# Designing a minibinder against a nuclear transport factor 2 family protein

The surface covered by the binder is a largely hydrophobic patch, where phenylalanines from a helix, a strand and a loop gather beside aliphatic side chains, with histidines and charged residues around them. It belongs to a nuclear transport factor 2 family protein from an Omnitrophica bacterium. The binder has 64 residues in three helices, and the second helix supplies most of the interface. All structures and binding effects described here are predicted by computation, not measured in a laboratory.

Target sequence: MTDIRTNIQELIQGLLDGKILETFEKFYDDEVIMSENRVDERVGKESNLHHEEFFVKNFTLNSLEFGEVIVEGNRAAIESTWDITFPDGNRVVQRQVSVQIWKDGRIIREDFYHA

Starting binder: MTFEEIKKKLKKLEKLLKKKLLSIMLFIFFFQDFYEYSGQFTEEQKKEIIERFLAVLKRFKEQQ

Modelled complex:
């Protein structure tokens, strides 16, 4: 069994390599629950993958940086900074912390916290 | 999705802006809904939606 920290490092490298969809397919559970600030939970890998596909197609990821990675038990907290250009040319930078719950090598819940 | 329904979602973005609960991802979700359903809206309706969306996005950027 690969430990969670090792899986997170591989996930992070996949994202940094621009392999967003492949990384999502590999590490997210089919019934994953995802939210932004605990607003409107999204359930299921297929639904969330649909959103990721739209993102990859229509937005520009200018840069992605990861900071601290904290792992305790089956939970992780990951600091990141996303610099994104919208289809209309608007550029936004967002710092966030994602909180992940892992089971059997896959993320079963991820909540992103930002302001 | 109807024009009234997407206006409801836009109003929710405006409310979340006031509560500082908005994120880039929530703007992406709205943009995706607009993109996928805009064929059902008149040009005037699209203009209203875009104008209000950009106003929310501008305010969000100012909070950052």
């Amino acid at each position: 069994m690969t430990d969670i920290r090792t899986n997170i490092q591989e996930l992070i490298q996949g994202l940094l390599d621009g392999k967003i969809l492949e990384t999502f397919e590999k590490f997210y559970d089919d019934e994953v629950i995802m939210s932004e600030n605990r607003v409107d939970e999204r359930v299921g890998k297929e639904s969330n993958l649909h959103h990721e596909e739209f993102f990859v197609k229509n937005f520009t990821l200018n840069s992605l940086e990861f900071g601290e990675v904290i792992v305790e038990g089956n939970r992780a907290a990951i600091e990141s900074t996303w610099d994104i250009t919208f289809p209309d040319g608007n550029r936004v930078v967002q710092r966030q912390v994602s909180v992940q719950i892992w089971k059997d090598g896959r993320i079963i819940r991820e909540d992103f916290y930002h302001a | 999705m109807t024009f009234e329904e997407i206006k409801k979602k836009l109003k929710k973005l405006e409310k979340l802006l006031k509560k500082k609960l908005l994120s880039i991802m929530l703007f992406i979700f709205f943009f995706q809904d607009f993109y996928e359903y805009s064929g059902q809206f008149t040009e005037e309706q699209k203009k209203e939606i875009i104008e209000r969306f950009l106003a929310v996005l501008k305010r969000f950027k100012e909070q950052q």

Each step makes replacements in the running best, initially the starting binder, and is compared with it. Replacements always concern the binder. Because they come in pairs, explanations of their effects are inferences.

## Phenylalanine 27 to leucine and leucine 57 to arginine

Predicted affinity rises sharply, and this design becomes the running best. In the third helix, Arg57 preserves leucine's packing against the target's Phe86 and Asn90, reaches Val92, and adds a salt bridge to Asp88 and a hydrogen bond to Asn90. Arginine plausibly suits this border by combining a nonpolar stem with a charged tip. In the second helix, the smaller Leu27 still meets the target's Phe86, as the binder's Ile28 and Phe31 now do.

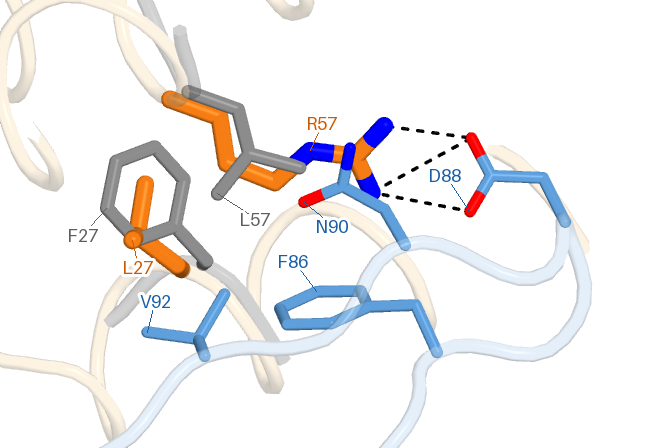
Leucine 57 to arginine and phenylalanine 27 to leucine near the target's Phe86, Asp88, Asn90 and Val92, with old side chains gray, new ones orange and target residues blue. Throughout, dashed lines are the polar contacts of just the one model drawn; the discussion ignores those that don't recur across predictions.

## Leucine 27 to tryptophan and lysine 61 to asparagine

The predicted effect is strongly negative, and no reliable complex emerges. Lys61, in the third helix, had packed against the target's Val92 and hydrogen-bonded to Asn90 and the Arg91 backbone. Asparagine may be too short for this, while tryptophan may crowd the target's Phe86.

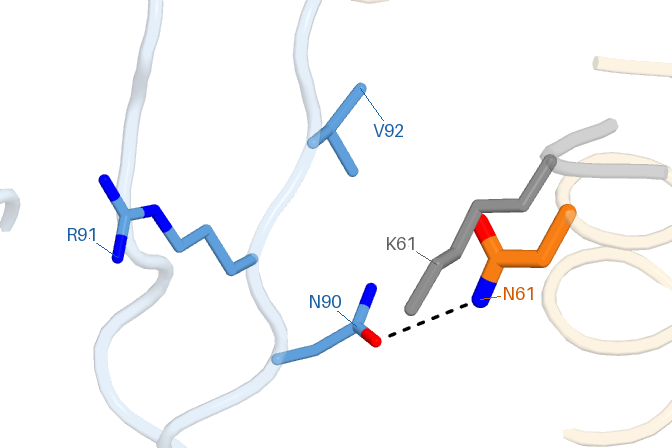
Lysine 61 to asparagine, with the target's Asn90, Arg91 and Val92.

## Lysine 12 to arginine and phenylalanine 31 to tyrosine

Predicted affinity increases, and both replacements are carried forward. Arg12, in the first helix, maintains the salt bridge to the target's Asp40. Tyr31 keeps the contacts with the target's Phe59, Phe86 and Pro87 and recovers one with Phe54 that was lost in the first step. Fuller aromatic packing may outweigh the disappearance of the hydrogen bond from the binder's Arg57.

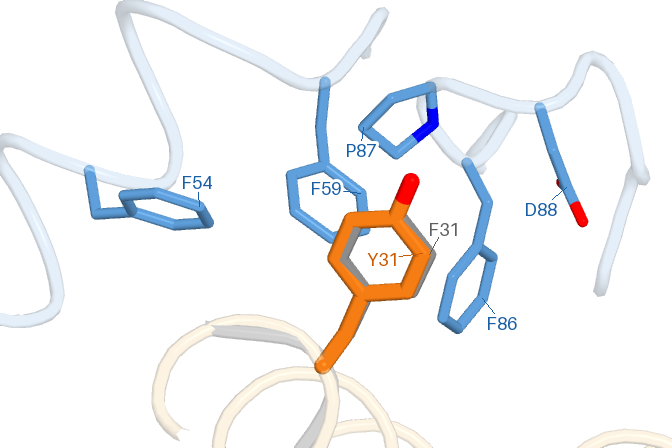
Phenylalanine 31 to tyrosine, with the target's Phe54, Phe59, Phe86, Pro87 and Asp88.

## Arginine 12 to lysine and glutamine 32 to methionine

This pair is predicted to impair binding and is dropped. Lys12 still pairs with the target's Asp40. Met32, in the second helix, extends its packing to the target's Phe55 and Phe59 but gives up glutamine's hydrogen bonds to His50 and His51. Extra hydrophobic contact seems a poor exchange for these bonds, although the return to lysine may contribute.

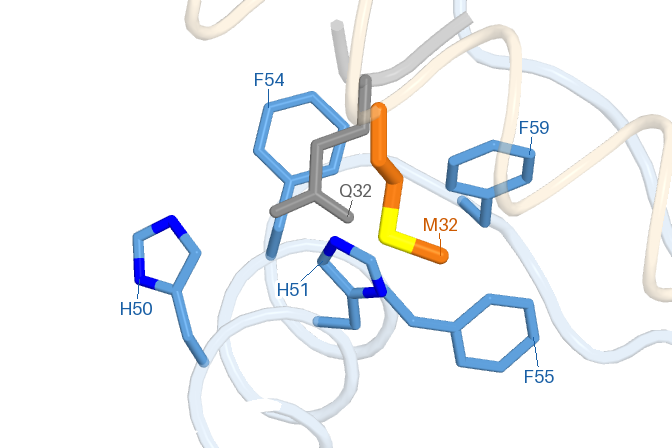
Glutamine 32 to methionine, with the target's His50, His51, Phe54, Phe55 and Phe59.

## Leucine 16 to isoleucine and leucine 54 to tyrosine

By the model, this variant is much less likely to bind. Ile16 rests on the target's Val39 as leucine did, and the binder's position 54 only grazes the target's Asp88 with either side chain. The contacts do not explain the decline.

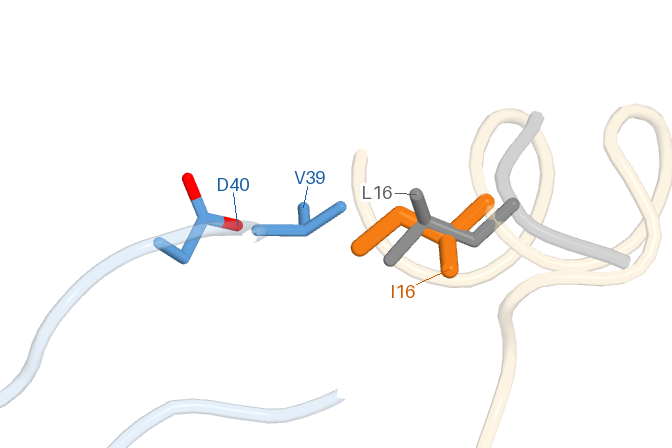
Leucine 16 to isoleucine, with the target's Val39 and Asp40.

## Isoleucine 28 to valine and leucine 54 to phenylalanine

Predicted affinity falls steeply. Ile28 had lain against the target's Phe55, Phe59 and Phe86, whereas the shorter valine reaches only Phe59, and the binder's Gln32 loses its bonds to the histidine side chains. Poorer filling is a plausible cause. However, an aromatic residue at binder position 54 again accompanies a large decline, despite hardly meeting the target.

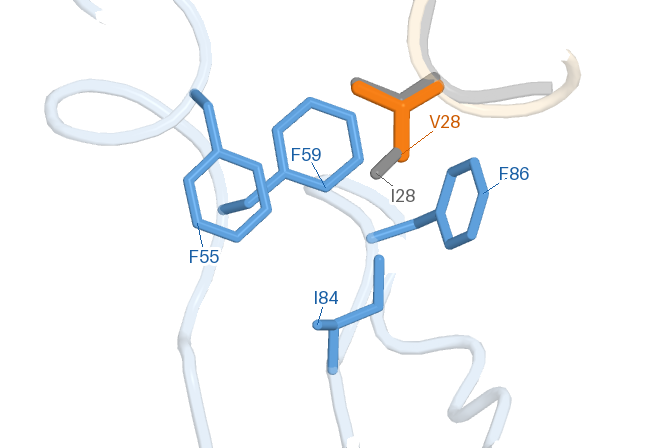
Isoleucine 28 to valine, with the target's Phe55, Phe59, Ile84 and Phe86.

## Glutamine 32 to tyrosine and glutamate 36 to aspartate

The predicted effect is negative. Tyr32 still packs against the target's His51 and Phe54 but hydrogen-bonds to neither histidine. A turn further along the helix, the shorter Asp36 loses glutamate's bond to the target's His50. This polar edge appears to need both hydrogen-bonding groups and sufficient reach.

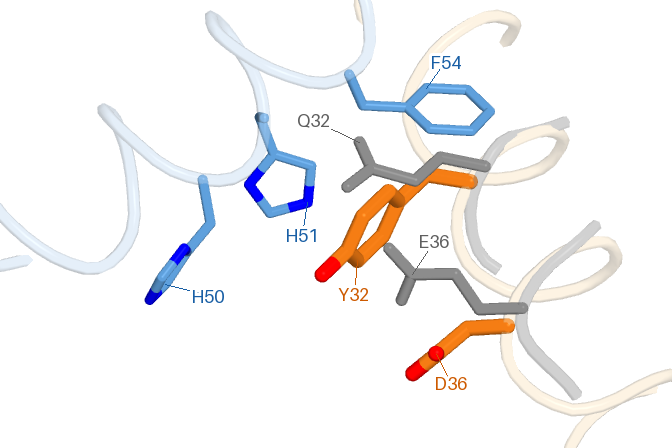
Glutamine 32 to tyrosine and glutamate 36 to aspartate, with the target's His50, His51 and Phe54.

## Leucine 16 to lysine and tyrosine 35 to phenylalanine

Predicted affinity decreases greatly, leaving the binder's placement uncertain. Lysine brings a charge where Leu16 covered the target's nonpolar Val39, which seems the likelier difficulty. Phe35 retains the kind of ring that lay against the target's Phe54, though the missing hydroxyl could matter.

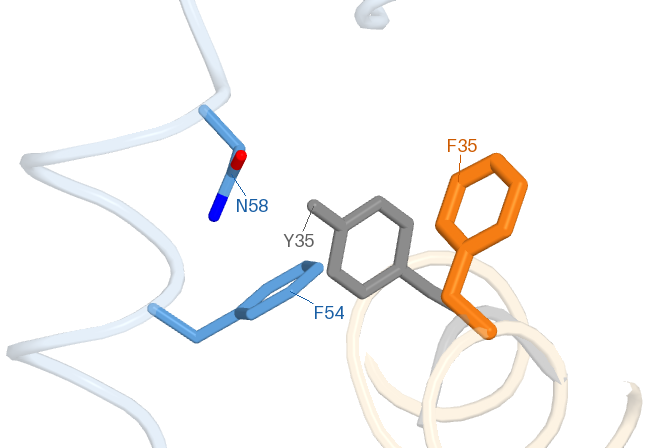
Tyrosine 35 to phenylalanine, overlaid on the earlier design's pose, with the target's Phe54 and Asn58.

## Leucine 27 to tyrosine and glutamine 32 to leucine

These replacements are predicted to impair binding severely, and the model finds no convincing arrangement. Leu32 cannot reproduce glutamine's hydrogen bonds to the target's histidines. Tyr27, like tryptophan before it, may be too bulky beside the target's Phe86.

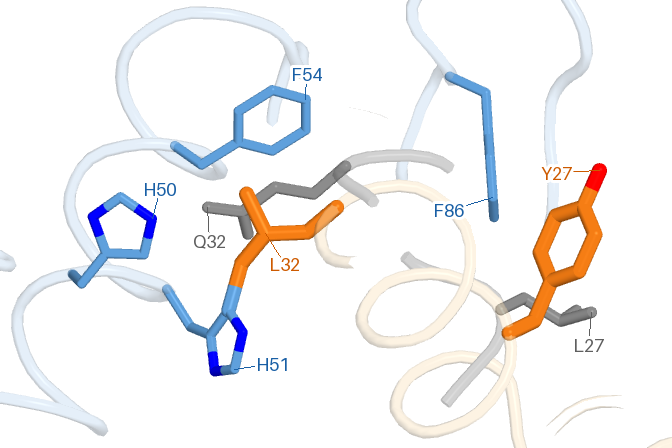
Glutamine 32 to leucine and leucine 27 to tyrosine, with the target's His50, His51, Phe54 and Phe86.

## Leucine 21 to valine and arginine 57 to serine

Predicted affinity drops markedly, with no dependable binding mode. Serine lacks the length and charge with which Arg57 engaged the target's Phe86, Val92 and Asp88. In the binder's loop, valine's branching near the backbone could also disturb the packing and backbone hydrogen bond that Leu21 made with the target's Asn37.

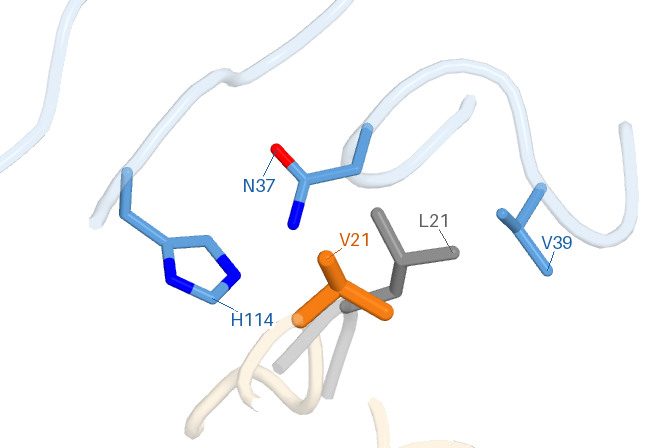
Leucine 21 to valine, with the target's Asn37, Val39 and His114.

## Leucine 22 to isoleucine and isoleucine 24 to leucine

The variant is less likely to bind, by the model. Ile22 preserves the loop's backbone hydrogen bond to the target's His114. Leu24, at the start of the second helix, keeps the contacts with the target's Ile84, Val92 and Gln94 and adds Phe86. The binder's Tyr31 leaves the target's Phe54, but the contacts otherwise offer little explanation.

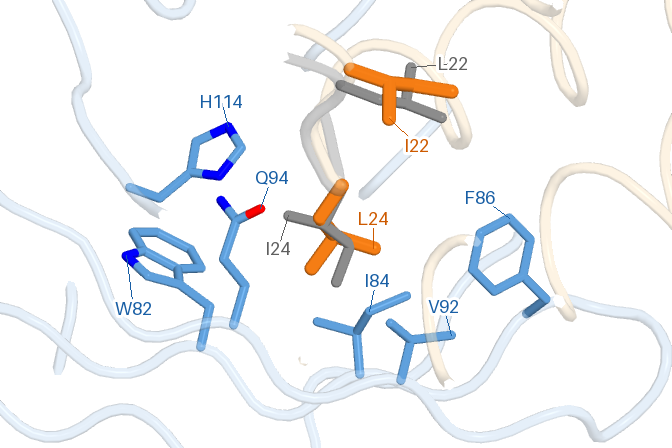
Isoleucine 24 to leucine and leucine 22 to isoleucine, with the target's Trp82, Ile84, Phe86, Val92, Gln94 and His114.

## Isoleucine 24 to leucine and leucine 26 to glycine

Predicted affinity is essentially unchanged, so the running best stands. Leu24 packs as in the previous step, while Gly26 gives up leucine's contact with the target's Glu36. Unless their effects cancel, both replacements are tolerated, which points toward Ile22 as the source of the preceding decline.

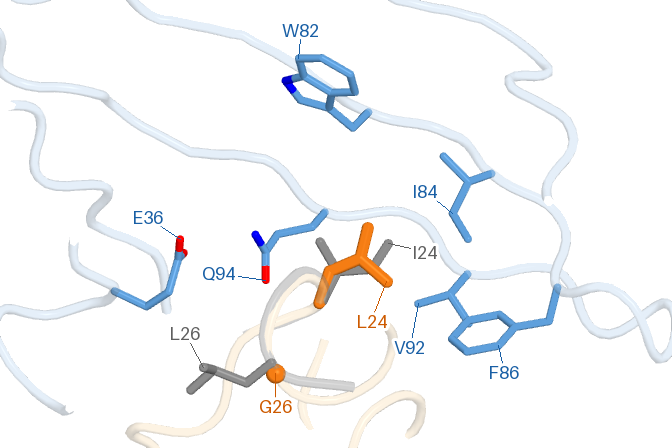
Isoleucine 24 to leucine and leucine 26 to glycine, with the target's Glu36, Trp82, Ile84, Phe86, Val92 and Gln94.

## Isoleucine 28 to glutamate and phenylalanine 53 to isoleucine

The predicted effect is large and negative. Glu28 hydrogen-bonds to the backbone of the target's Phe55 but leaves Phe86, and placing a carboxylate among phenylalanine rings is probably costly. In the third helix, Ile53 loses the faint contact its predecessor had with the target's Phe86.

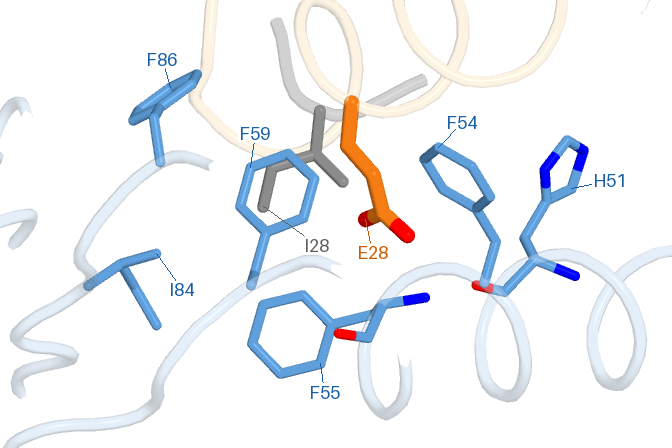
Isoleucine 28 to glutamate, with the target's His51, Phe54, Phe55, Phe59, Ile84 and Phe86.

## Serine 23 to methionine and glutamine 64 to methionine

Predicted affinity falls substantially, and the complex cannot be modelled with confidence. Ser23, in the loop before the second helix, had hydrogen-bonded to the target's Glu36 and nestled against His114. Methionine is larger and has no hydroxyl. The binder's terminal Gln64 only brushed the target, making position 23 the stronger suspect.

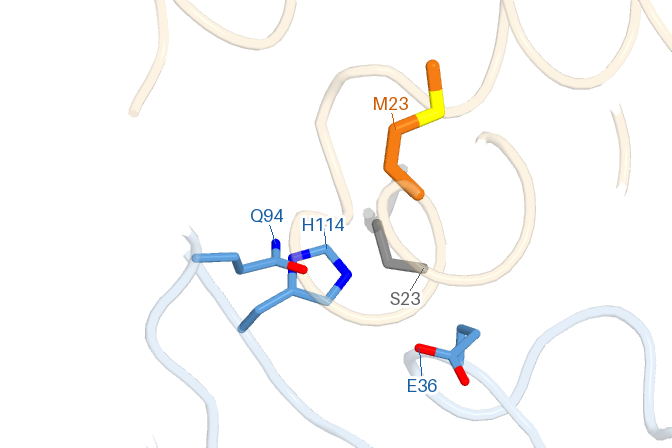
Serine 23 to methionine, overlaid on the earlier design's pose, with the target's Glu36, Gln94 and His114.

## Phenylalanine 29 to alanine and glutamate 36 to aspartate

A large decrease in affinity is predicted. The ring of Phe29, in the second helix, had packed against the target's Arg42 and His51, both good partners for an aromatic face, and alanine scarcely reaches them. The binder's Asp36 again fails to bond to the target's His50, so both shortened side chains may contribute.

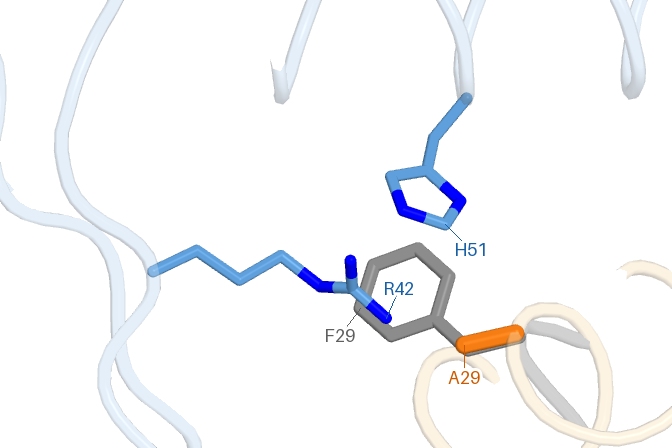
Phenylalanine 29 to alanine, with the target's Arg42 and His51.

## Methionine 25 to glutamine and tyrosine 31 to tryptophan

The pair is predicted to improve binding and enters the running best. Trp31 retains the contacts with the target's Phe54, Phe59, Phe86 and Pro87 and extends to Asp88, suggesting that this site welcomes a broad ring. Gln25 packs against the target's Glu36 as methionine did, and its amide may better suit that charged neighbor.

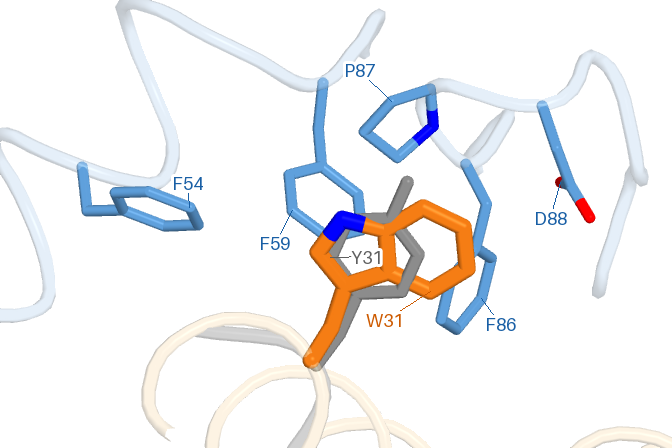
Tyrosine 31 to tryptophan, with the target's Phe54, Phe59, Phe86, Pro87 and Asp88.

## Leucine 22 to glycine and phenylalanine 29 to asparagine

Predicted affinity decreases. Gly22 keeps the backbone hydrogen bond to the target's His114, though it may loosen the loop. Asn29 makes only glancing contact with the target's Arg42 and His51, consistent with a preference for a ring here.

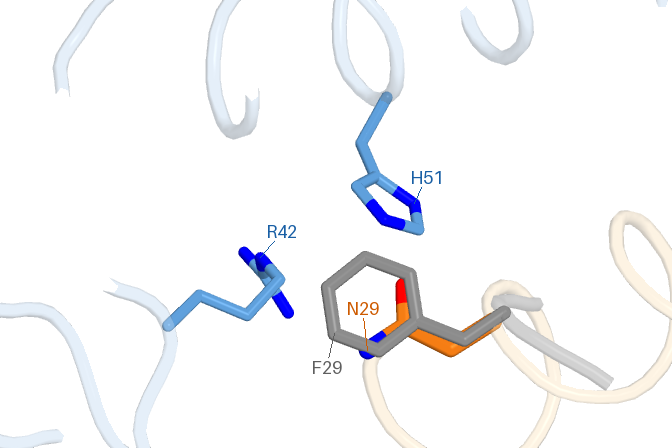
Phenylalanine 29 to asparagine, with the target's Arg42 and His51.

## Isoleucine 28 to lysine and phenylalanine 29 to asparagine

By the model, binding becomes less likely, and the running best is retained. Lys28 packs against the target's Phe55 and Phe59, presumably through its hydrocarbon stem, but loses Phe86. Asn29 meets the target's His51 without Arg42, and the binder's Gln32 loses its bond to His51. Since Asn29 also featured in the previous decline, lysine's share is uncertain.

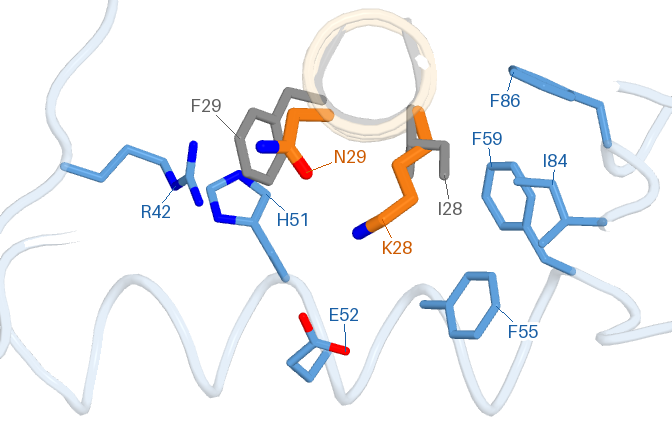
Isoleucine 28 to lysine and phenylalanine 29 to asparagine, with the target's Arg42, His51, Glu52, Phe55, Phe59, Ile84 and Phe86.

## The final design and what the target favors

The best design overall comes from the sixteenth step and differs from the start by carrying Arg12, Gln25, Leu27, Trp31 and Arg57. Its predicted affinity is far higher, and its interface is modelled with confidence.

Final binder: MTFEEIKKKLKRLEKLLKKKLLSIQLLIFFWQDFYEYSGQFTEEQKKEIIERFLAVRKRFKEQQ

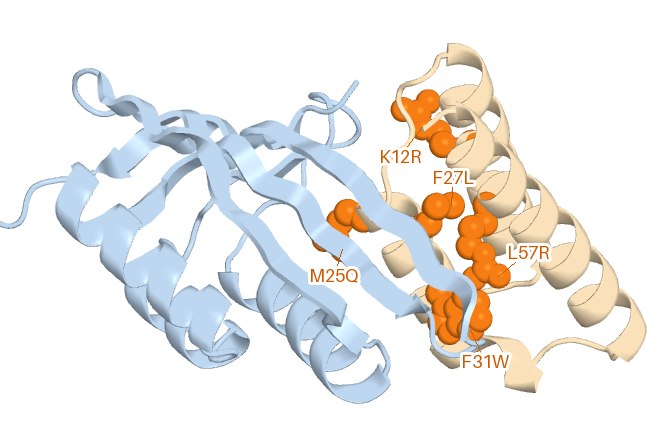
The whole final complex, with the target pale blue, the binder pale orange and side chains that differ from the start as orange spheres.

The predictions favor a hydrophobic second helix fitted to the target's Phe54, Phe55, Phe59, Ile84 and Phe86. On the binder, this means isoleucine or leucine at 24, leucine at 27, isoleucine at 28 and a broad aromatic ring at 31. Alongside these, Phe29 covers the target's Arg42 and His51, and Leu16 covers its Val39.

Around this core, the model prefers polar side chains of suitable length. The binder's Ser23 bonds to the target's Glu36, while its Gln32 and Glu36 engage the target's histidines. Long basic residues at binder positions 12, 57 and 61 reach the target's Asp40, Asp88 and Asn90, respectively.

With the caution that every replacement was tested in a pair, the predictions argue against large rings at binder positions 27 and 54, a charge at 16 or 28, smaller side chains at 28, 29, 36, 57 or 61, and the loss of hydrogen bonding at 23 or 32.